Engineer: The target is a beta-lactamase-related domain-containing protein from Hyphomicrobiales.

Target sequence: MPILDFMTGNAIAGVLQRGERGRRYQAILNGLTPLELQNVRAALDAKISRDDIHTAGWMPGNDWNNTPFQPIFDGPAQHDFSWSGLMFGLMVLEAFERHPDDWLTGKFEVNGVDIGSRTYWRRRY

Starting minibinder: SYVEVEQNDDGNIVVVIEPDAKEVYILIVAQNEDGEVVKGILQEAKGDVDVVAKGLKPGHYTVKILIVDKETGLQEIDVIEFDLN

Folding the sequences together gives this model.
């Protein structure tokens, strides 16, 4: 389902298919084995199902070791923490787009400090 | 939930929230007259809370407040127009 950007009122579309983000997304798909990619997607689907609000930077927890997300760091991100975060954020976007429910997204601050990643929440009427 | 928007003595927008739920997430967006988002705040709360939006210049704002019950996931939204002086 298309994700609605609450800040702009527009749907997020085409992000994974074009520009720098599209190239980065392809690097992830090419840099992971099919099993690794399946494990990333399954882990994200499980995390999304557990709550109605998610902040992408908080979804992996504090330690990637022994998680399905570690191969992103070791492979396409080439052991760069910043690239790992950017690539992880694209996989999060993909997971919400794939999800059958409607999701909104925005960028927020906590205690006057920008979170630095997107927050996603399930639309409920 | 009870939601009100006011201006405090320091001249900042304050969103006063009395949630019905025991524990909530609160998302606040302030839009200026042009529809541009100029402030976004995420806050967790257990009980009543005042959320201060600092750094806004005088003007007319549309303040959107989303409250999410942490236990049930149920959500409510309030949209309040406010003149900051």
């Amino acid at each position: 389902m298309p994700i609605l950007d609450f800040m702009t009122g527009n749907a997020i579309a085409g992000v994974l298919q074009r520009g720098e983000r599209g190239r980065r997304y392809q690097a992830i798909l090419n840099g992971l084995t099919p099993l690794e990619l399946q494990n990333v997607r399954a882990a994200l689907d499980a995390k999304i199902s557990r709550d109605d609000i998610h902040t992408a930077g908080w979804m992996p927890g504090n330690d990637w070791n022994n998680t399905p997300f570690q191969p992103i760091f070791d492979g396409p991100a080439q052991h760069d923490f910043s690239w790992s975060g950017l690539m992880f954020g694209l996989m999060v976007l993909e997971a919400f787009e794939r999800h059958p429910d409607d999701w909104l997204t925005g960028k927020f601050e906590v205690n006057g400090v920008d979170i630095g990643s997107r927050t996603y929440w399930r639309r409920r009427y | 939930s009870y939601v009100e928007v006011e201006q405090n003595d320091d001249g900042n927008i304050v969103v006063v929230i009395e949630p019905d739920a025991k524990e909530v997430y609160i998302l606040i967006v302030a839009q200026n007259e042009d529809g541009e988002v100029v402030k976004g705040i995420l806050q967790e709360a257990k009980g009543d809370v005042d959320v201060v939006a600092k750094g806004l210049k005088p003007g007319h704002y549309t303040v959107k407040i989303l409250i999410v019950d942490k236990e049930t996931g149920l959500q409510e939204i309030d949209v309040i127009e406010f003149d900051l002086n």

Analyst: Every structure and every effect on binding discussed here is a computed prediction, not a measurement.

Engineer: The first round is L42I. Binder L42, on strand 4, rests against target W58, F108, V110 and I115, and shares a backbone hydrogen bond with target E109. Is the variant predicted to lose grip?

Analyst: Yes, its predicted grip loosens, so the starting design remains the template for further edits. No reliable bound arrangement emerges. Isoleucine branches closer to the backbone than leucine and may fit this hydrophobic patch less well.

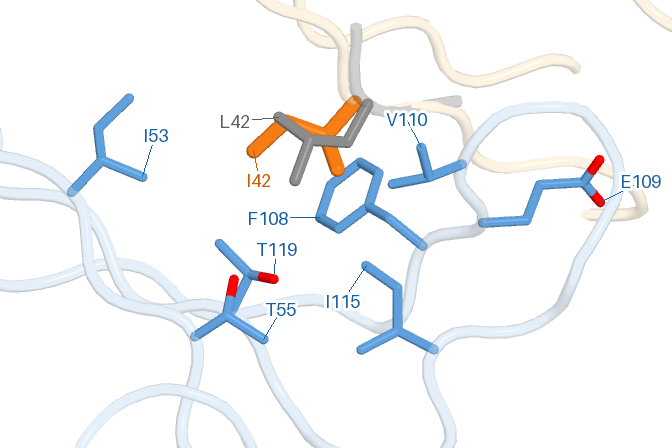
L42I near target F108, E109, V110 and I115, with the old side chain gray, the new one orange and target residues blue. Dashes in these pictures mark polar contacts in a single prediction; a bond that most other predictions lack is treated as absent in the text.

Engineer: Next is L27M/K39N. Binder L27, on strand 3, touches target I53, F108 and W121, while binder K39, on strand 4, forms a salt bridge with target E109. Would the pair leave predicted binding unaffected?

Analyst: No, predicted binding drops, and the template stays. The binder's placement becomes uncertain. Asparagine removes the positive charge and methionine is more flexible than leucine, so either could be responsible.

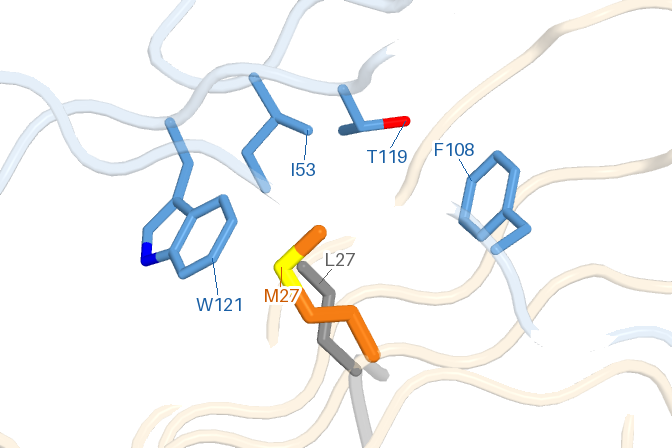
L27M beside target I53, F108 and W121.

Engineer: Binder V68, on strand 6, has no consistent contact with the target. Does V68L favor or disfavor modelled binding?

Analyst: It favors modelled binding, and the variant becomes the template. L68 reaches target W121, probably because leucine is long enough to meet the indole ring. Elsewhere, binder Q31 gains a hydrogen bond to the backbone of target M7, and binder L66 meets target F6.

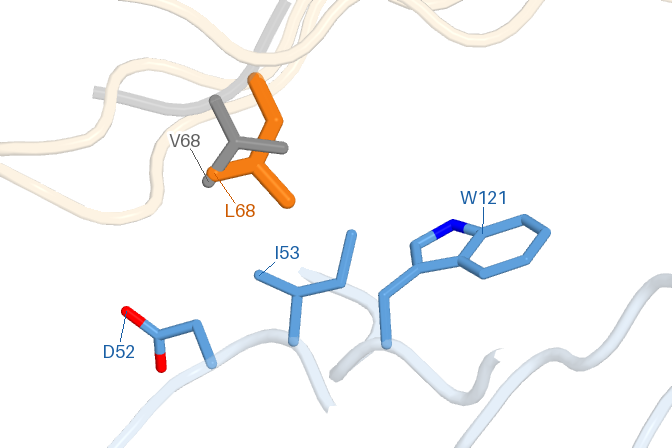
V68L with target D52, I53 and W121.

Engineer: In this template, binder L42 touches target F108, V110 and I115 and keeps its backbone bond to E109. Is predicted binding lower or higher after L42V?

Analyst: Much lower in the prediction, so leucine stays. The variant has no dependable pose. Valine may be too short to reach across the hydrophobic patch.

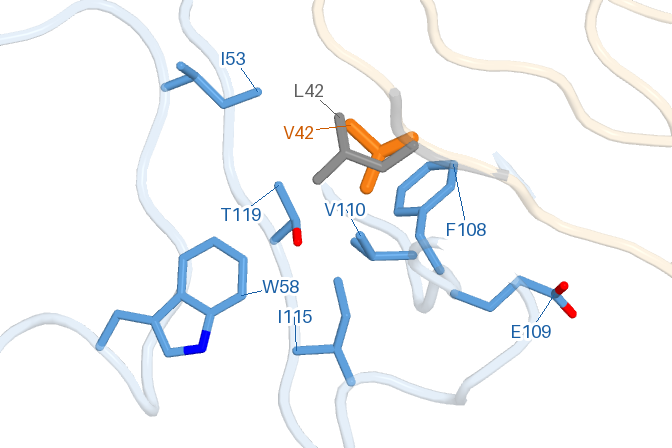
L42V among target W58, F108, V110 and I115.

Engineer: K39Y/L42K replaces both the binder's salt bridge to target E109 and its leucine against F108, V110 and I115. Is that an expected gain or loss?

Analyst: Seemingly a large loss in predicted binding, and neither edit is kept. The complex is too uncertain to read. Removing a charge pair and putting lysine on a nonpolar surface could both be costly.

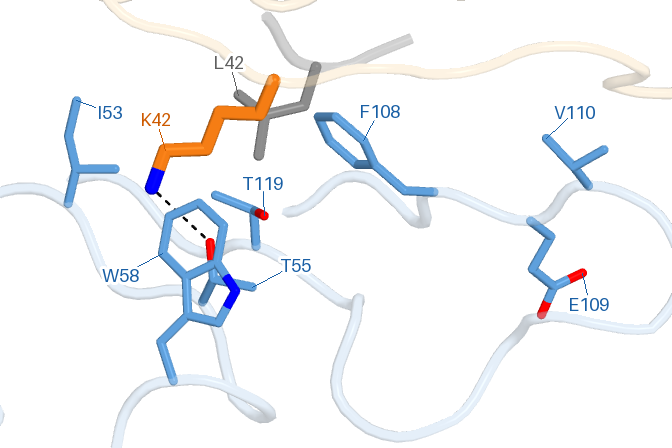
L42K near target W58, F108, E109 and V110.

Engineer: L42I comes up again, now with L68 present, replacing the leucine that lies against target F108, V110 and I115. Is the binder predicted to become less sticky?

Analyst: No, it is predicted to be about equally sticky, and the template is unchanged. I42 keeps target F108 and the backbone bond to E109, but loses V110 and I115. Perhaps the added support from binder L68 lets this template tolerate an edit that hurts the starting design.

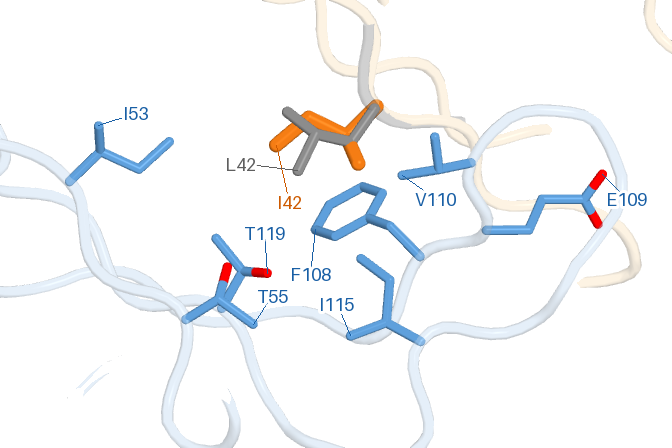
L42I alongside target F108, E109, V110 and I115.

Engineer: Binder G73, on strand 7, only grazes target D52 and R124. Would G73V lose grip in the prediction?

Analyst: Yes, its predicted grip loosens, so glycine stays. V73 presses against target D52 and R124, while binder L66 loses target F6. A nonpolar side chain may suit those charged neighbors poorly, or its bulk may shift the binder.

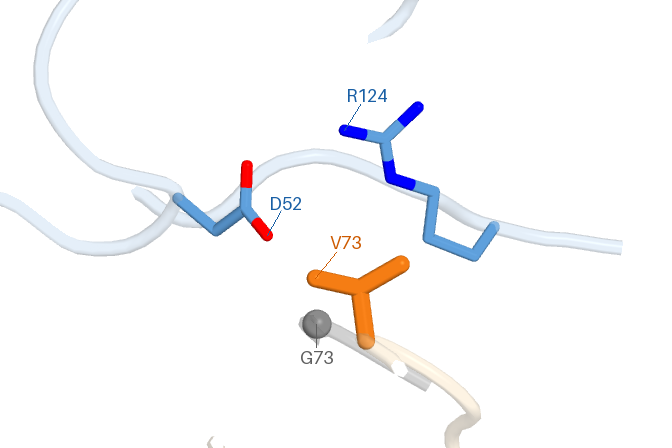
G73V next to target D52 and R124.

Engineer: Now G40L/L66I. Binder G40, on strand 4, bonds backbone to backbone with target E109, and binder L66, on strand 6, touches target F6 and W121. Is computed binding unaffected?

Analyst: No, computed binding falls sharply, and both edits are dropped. There is no trustworthy pose. A side chain at 40 might crowd the paired backbones, and isoleucine might fit the aromatic rings poorly, but the effects cannot be separated.

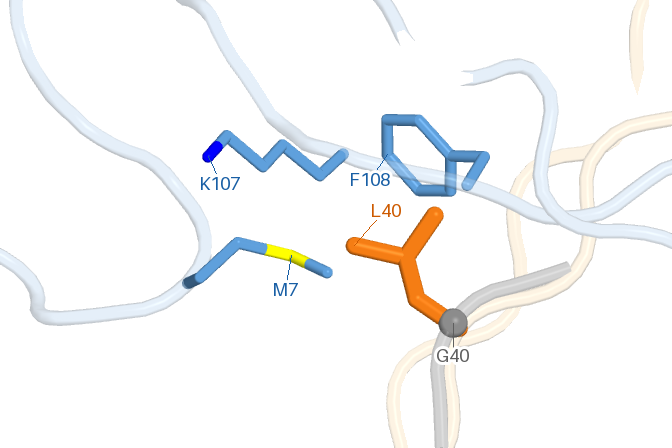
G40L laid onto the earlier design's pose, near target M7, K107 and F108.

Engineer: L27P/G40S changes the binder leucine that touches target F108 and W121, plus the glycine bonded to target E109. Does it favor or disfavor predicted binding?

Analyst: It strongly disfavors predicted binding, and the template stands. The binder finds no convincing position. Proline lacks a backbone amide hydrogen and could disrupt strand 3, while serine may add unwanted bulk at 40.

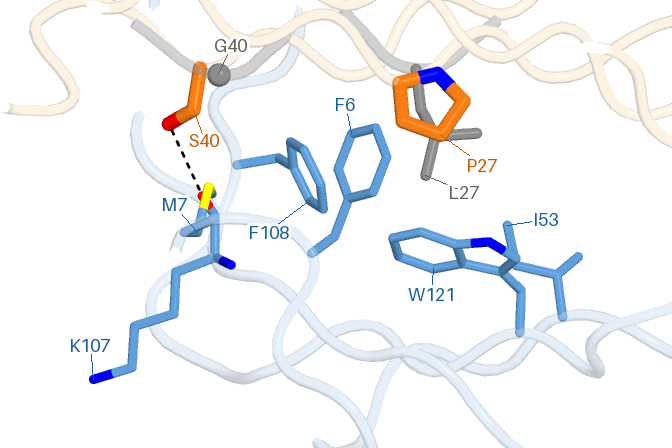
L27P/G40S with target I53, K107, F108 and W121.

Engineer: Binder K39 pairs with target E109. Binder Q75, on strand 7, hydrogen bonds to the backbones of target R122 and R124 and lies against R124 and Y125. Is modelled binding lower or higher after K39A/Q75L?

Analyst: Modelled binding is far lower, so neither edit carries forward. The new contacts are uncertain. Alanine cannot form the salt bridge and leucine's side chain cannot hydrogen bond, so two polar anchors may be lost together.

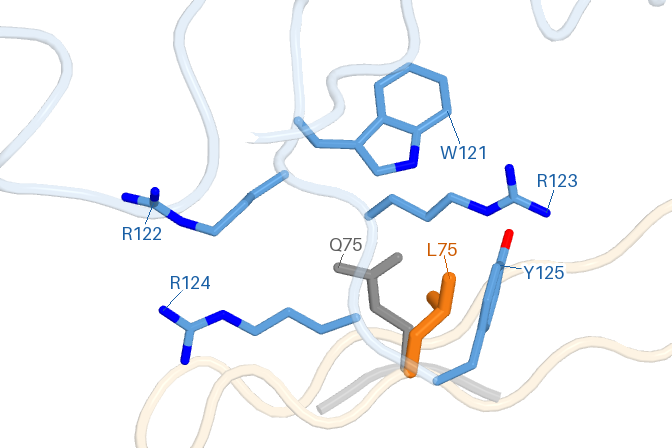
Q75L laid onto the earlier design's pose, beside target R122, R123, R124 and Y125.

Engineer: L27I/L42K alters two binder leucines that share target F108, with one also touching W121 and the other V110 and I115. Do you expect a gain or a loss?

Analyst: A heavy predicted loss, and both leucines stay. No clear docking emerges. Burying a charge at 42 is a plausible cause, but L42K is not isolated here, and L27I may contribute.

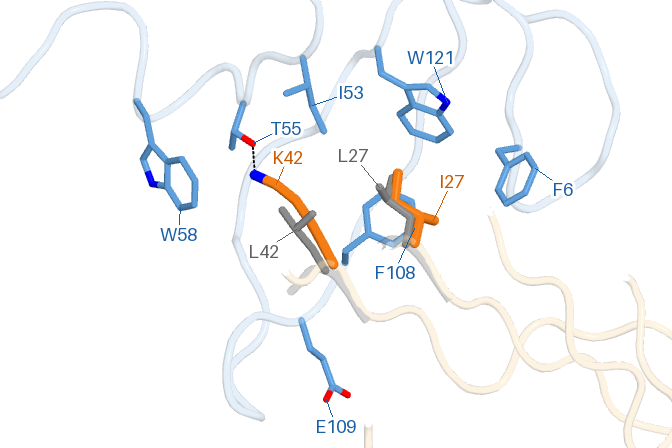
L27I/L42K among target I53, W58, F108 and W121.

Engineer: Binder V37, in a loop, touches target M7, and binder L42 covers target F108, V110 and I115. With V37Y/L42V, is the binder expected to be less sticky?

Analyst: Yes, it is predicted to be far less sticky, and the template holds. Its placement is unreliable. L42V alone already gives a large predicted loss, so this says little about tyrosine at 37.

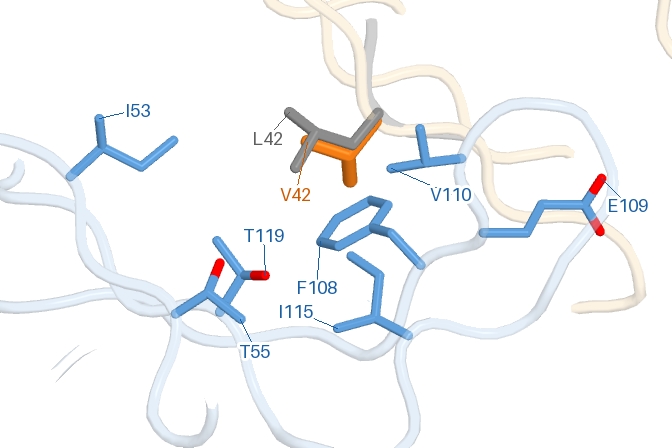
L42V laid onto the earlier design's pose, near target F108, V110 and I115.

Engineer: L27S/L42A replaces the binder leucines that together touch target F108, V110, I115 and W121. Would the modelled variant lose grip?

Analyst: Yes, its modelled grip loosens greatly, and it is set aside. It settles into no credible pose. Both replacements are small and probably leave the surface around target F108 poorly covered.

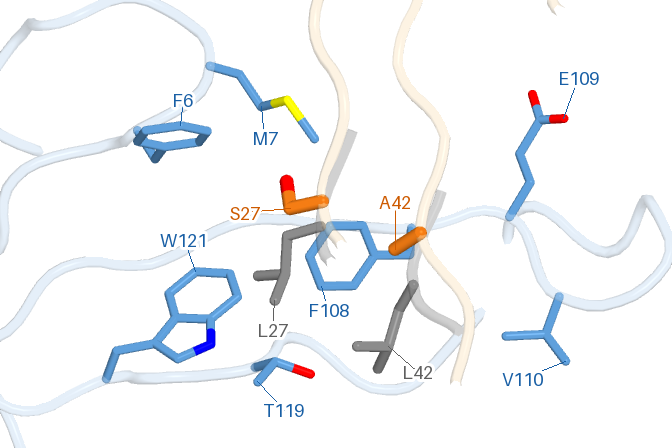
L27S/L42A with target F108, V110 and W121.

Engineer: Binder Q31, on strand 3, hydrogen bonds to the backbone of target M7, while binder T62, on strand 6, makes no lasting target contact. Would Q31M/T62I leave predicted binding unaffected?

Analyst: No, predicted binding rises, and both edits join the template. M31 gives up the hydrogen bond and only brushes target M7, and I62 still has no regular partner. Binder K64 gains a hydrogen bond to the backbone of target F6. A small repositioning might help, but the edited residues' own contacts do not explain the gain, and neither edit can take sole credit.

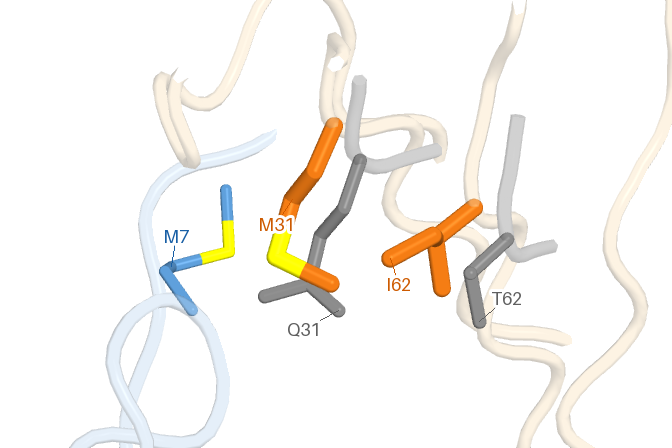
Q31M/T62I with target M7.

Engineer: Binder I41, on strand 4, leans on target E109. Does I41Y favor or disfavor computed binding?

Analyst: It strongly disfavors computed binding, so isoleucine stays. The bound arrangement is unresolved. Binder residues 40 and 42 both bond to the backbone of target E109, and a bulky ring between them might disturb that pairing.

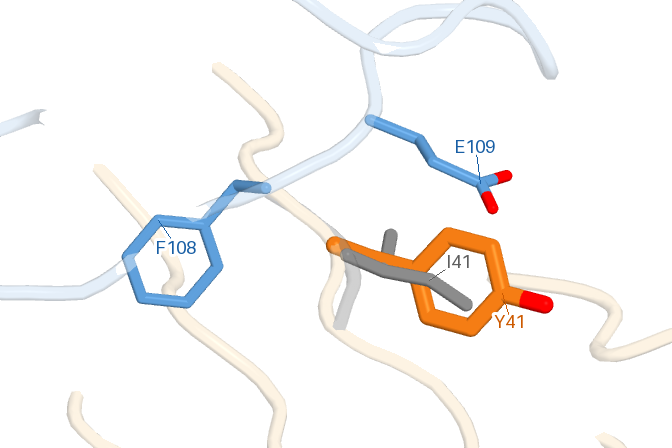
I41Y beside target F108 and E109.

Engineer: Binder V29, on strand 3, touches target F6 and M7. Is predicted binding lower or higher after V29Q?

Analyst: Predicted binding is much higher, and the variant becomes the template. Q29 keeps target F6 and M7 and also reaches F108. Binder M31 and K64 now settle against target M7, and binder Q75 against target R123. Glutamine has a polar tip, but its greater length may let it span these nonpolar residues and seat the binder better.

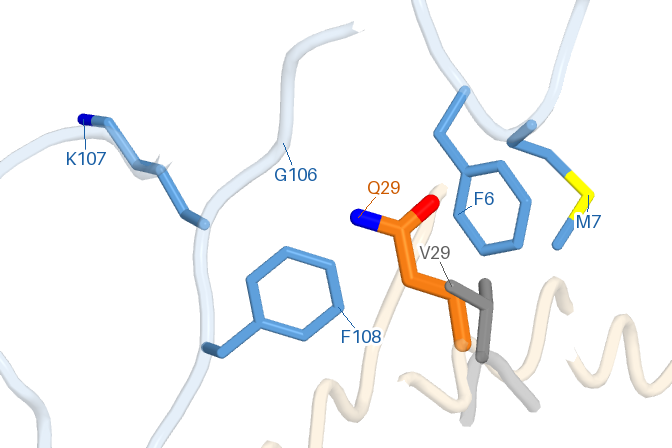
V29Q among target F6, M7 and F108.

Engineer: Which design comes out best overall?

Analyst: The one carrying V29Q/Q31M/T62I/V68L. It is predicted to bind far better than the start, with a confidently modelled interface.

Final sequence: SYVEVEQNDDGNIVVVIEPDAKEVYILIQAMNEDGEVVKGILQEAKGDVDVVAKGLKPGHYIVKILILDKETGLQEIDVIEFDLN

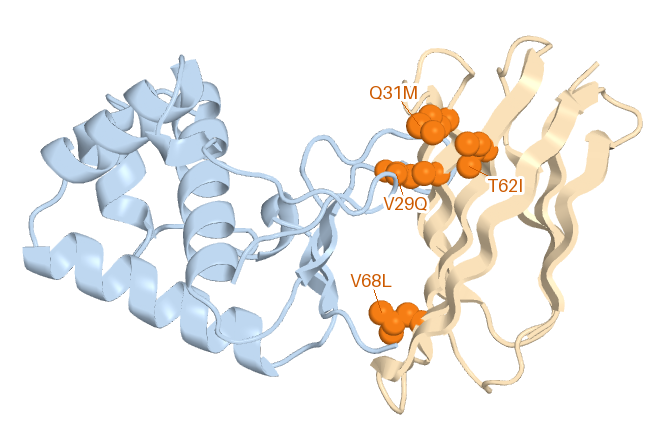
The whole final complex, with the target pale blue, the binder pale orange and the side chains that differ from the start as orange spheres.

Engineer: What does this target want from a binder?

Analyst: The predictions favor a hydrophobic center of binder leucines: L27 against target I53, F108 and W121, L42 against F108 and V110, L66 against F6 and W121, and L68 against W121. They also favor glutamine over valine at binder position 29, spanning target F6, M7 and F108, with binder M31, V37 and K64 gathered around M7.

Polar anchors border that center. Binder K39 offers a positive charge to target E109, the backbones of binder G40 and L42 pair with that same residue, and binder Q75 bonds to the backbone of target R122 and R124. The evidence for binder positions 27, 31, 37, 39, 40, 62, 66 and 75 comes from paired edits, so their individual needs are less certain.

The predictions argue against valine at binder positions 42 or 73 and tyrosine at 41, while isoleucine at 42 is at best neutral. They also disfavor combinations that shrink or charge the central leucines, replace G40, or remove the polar anchors.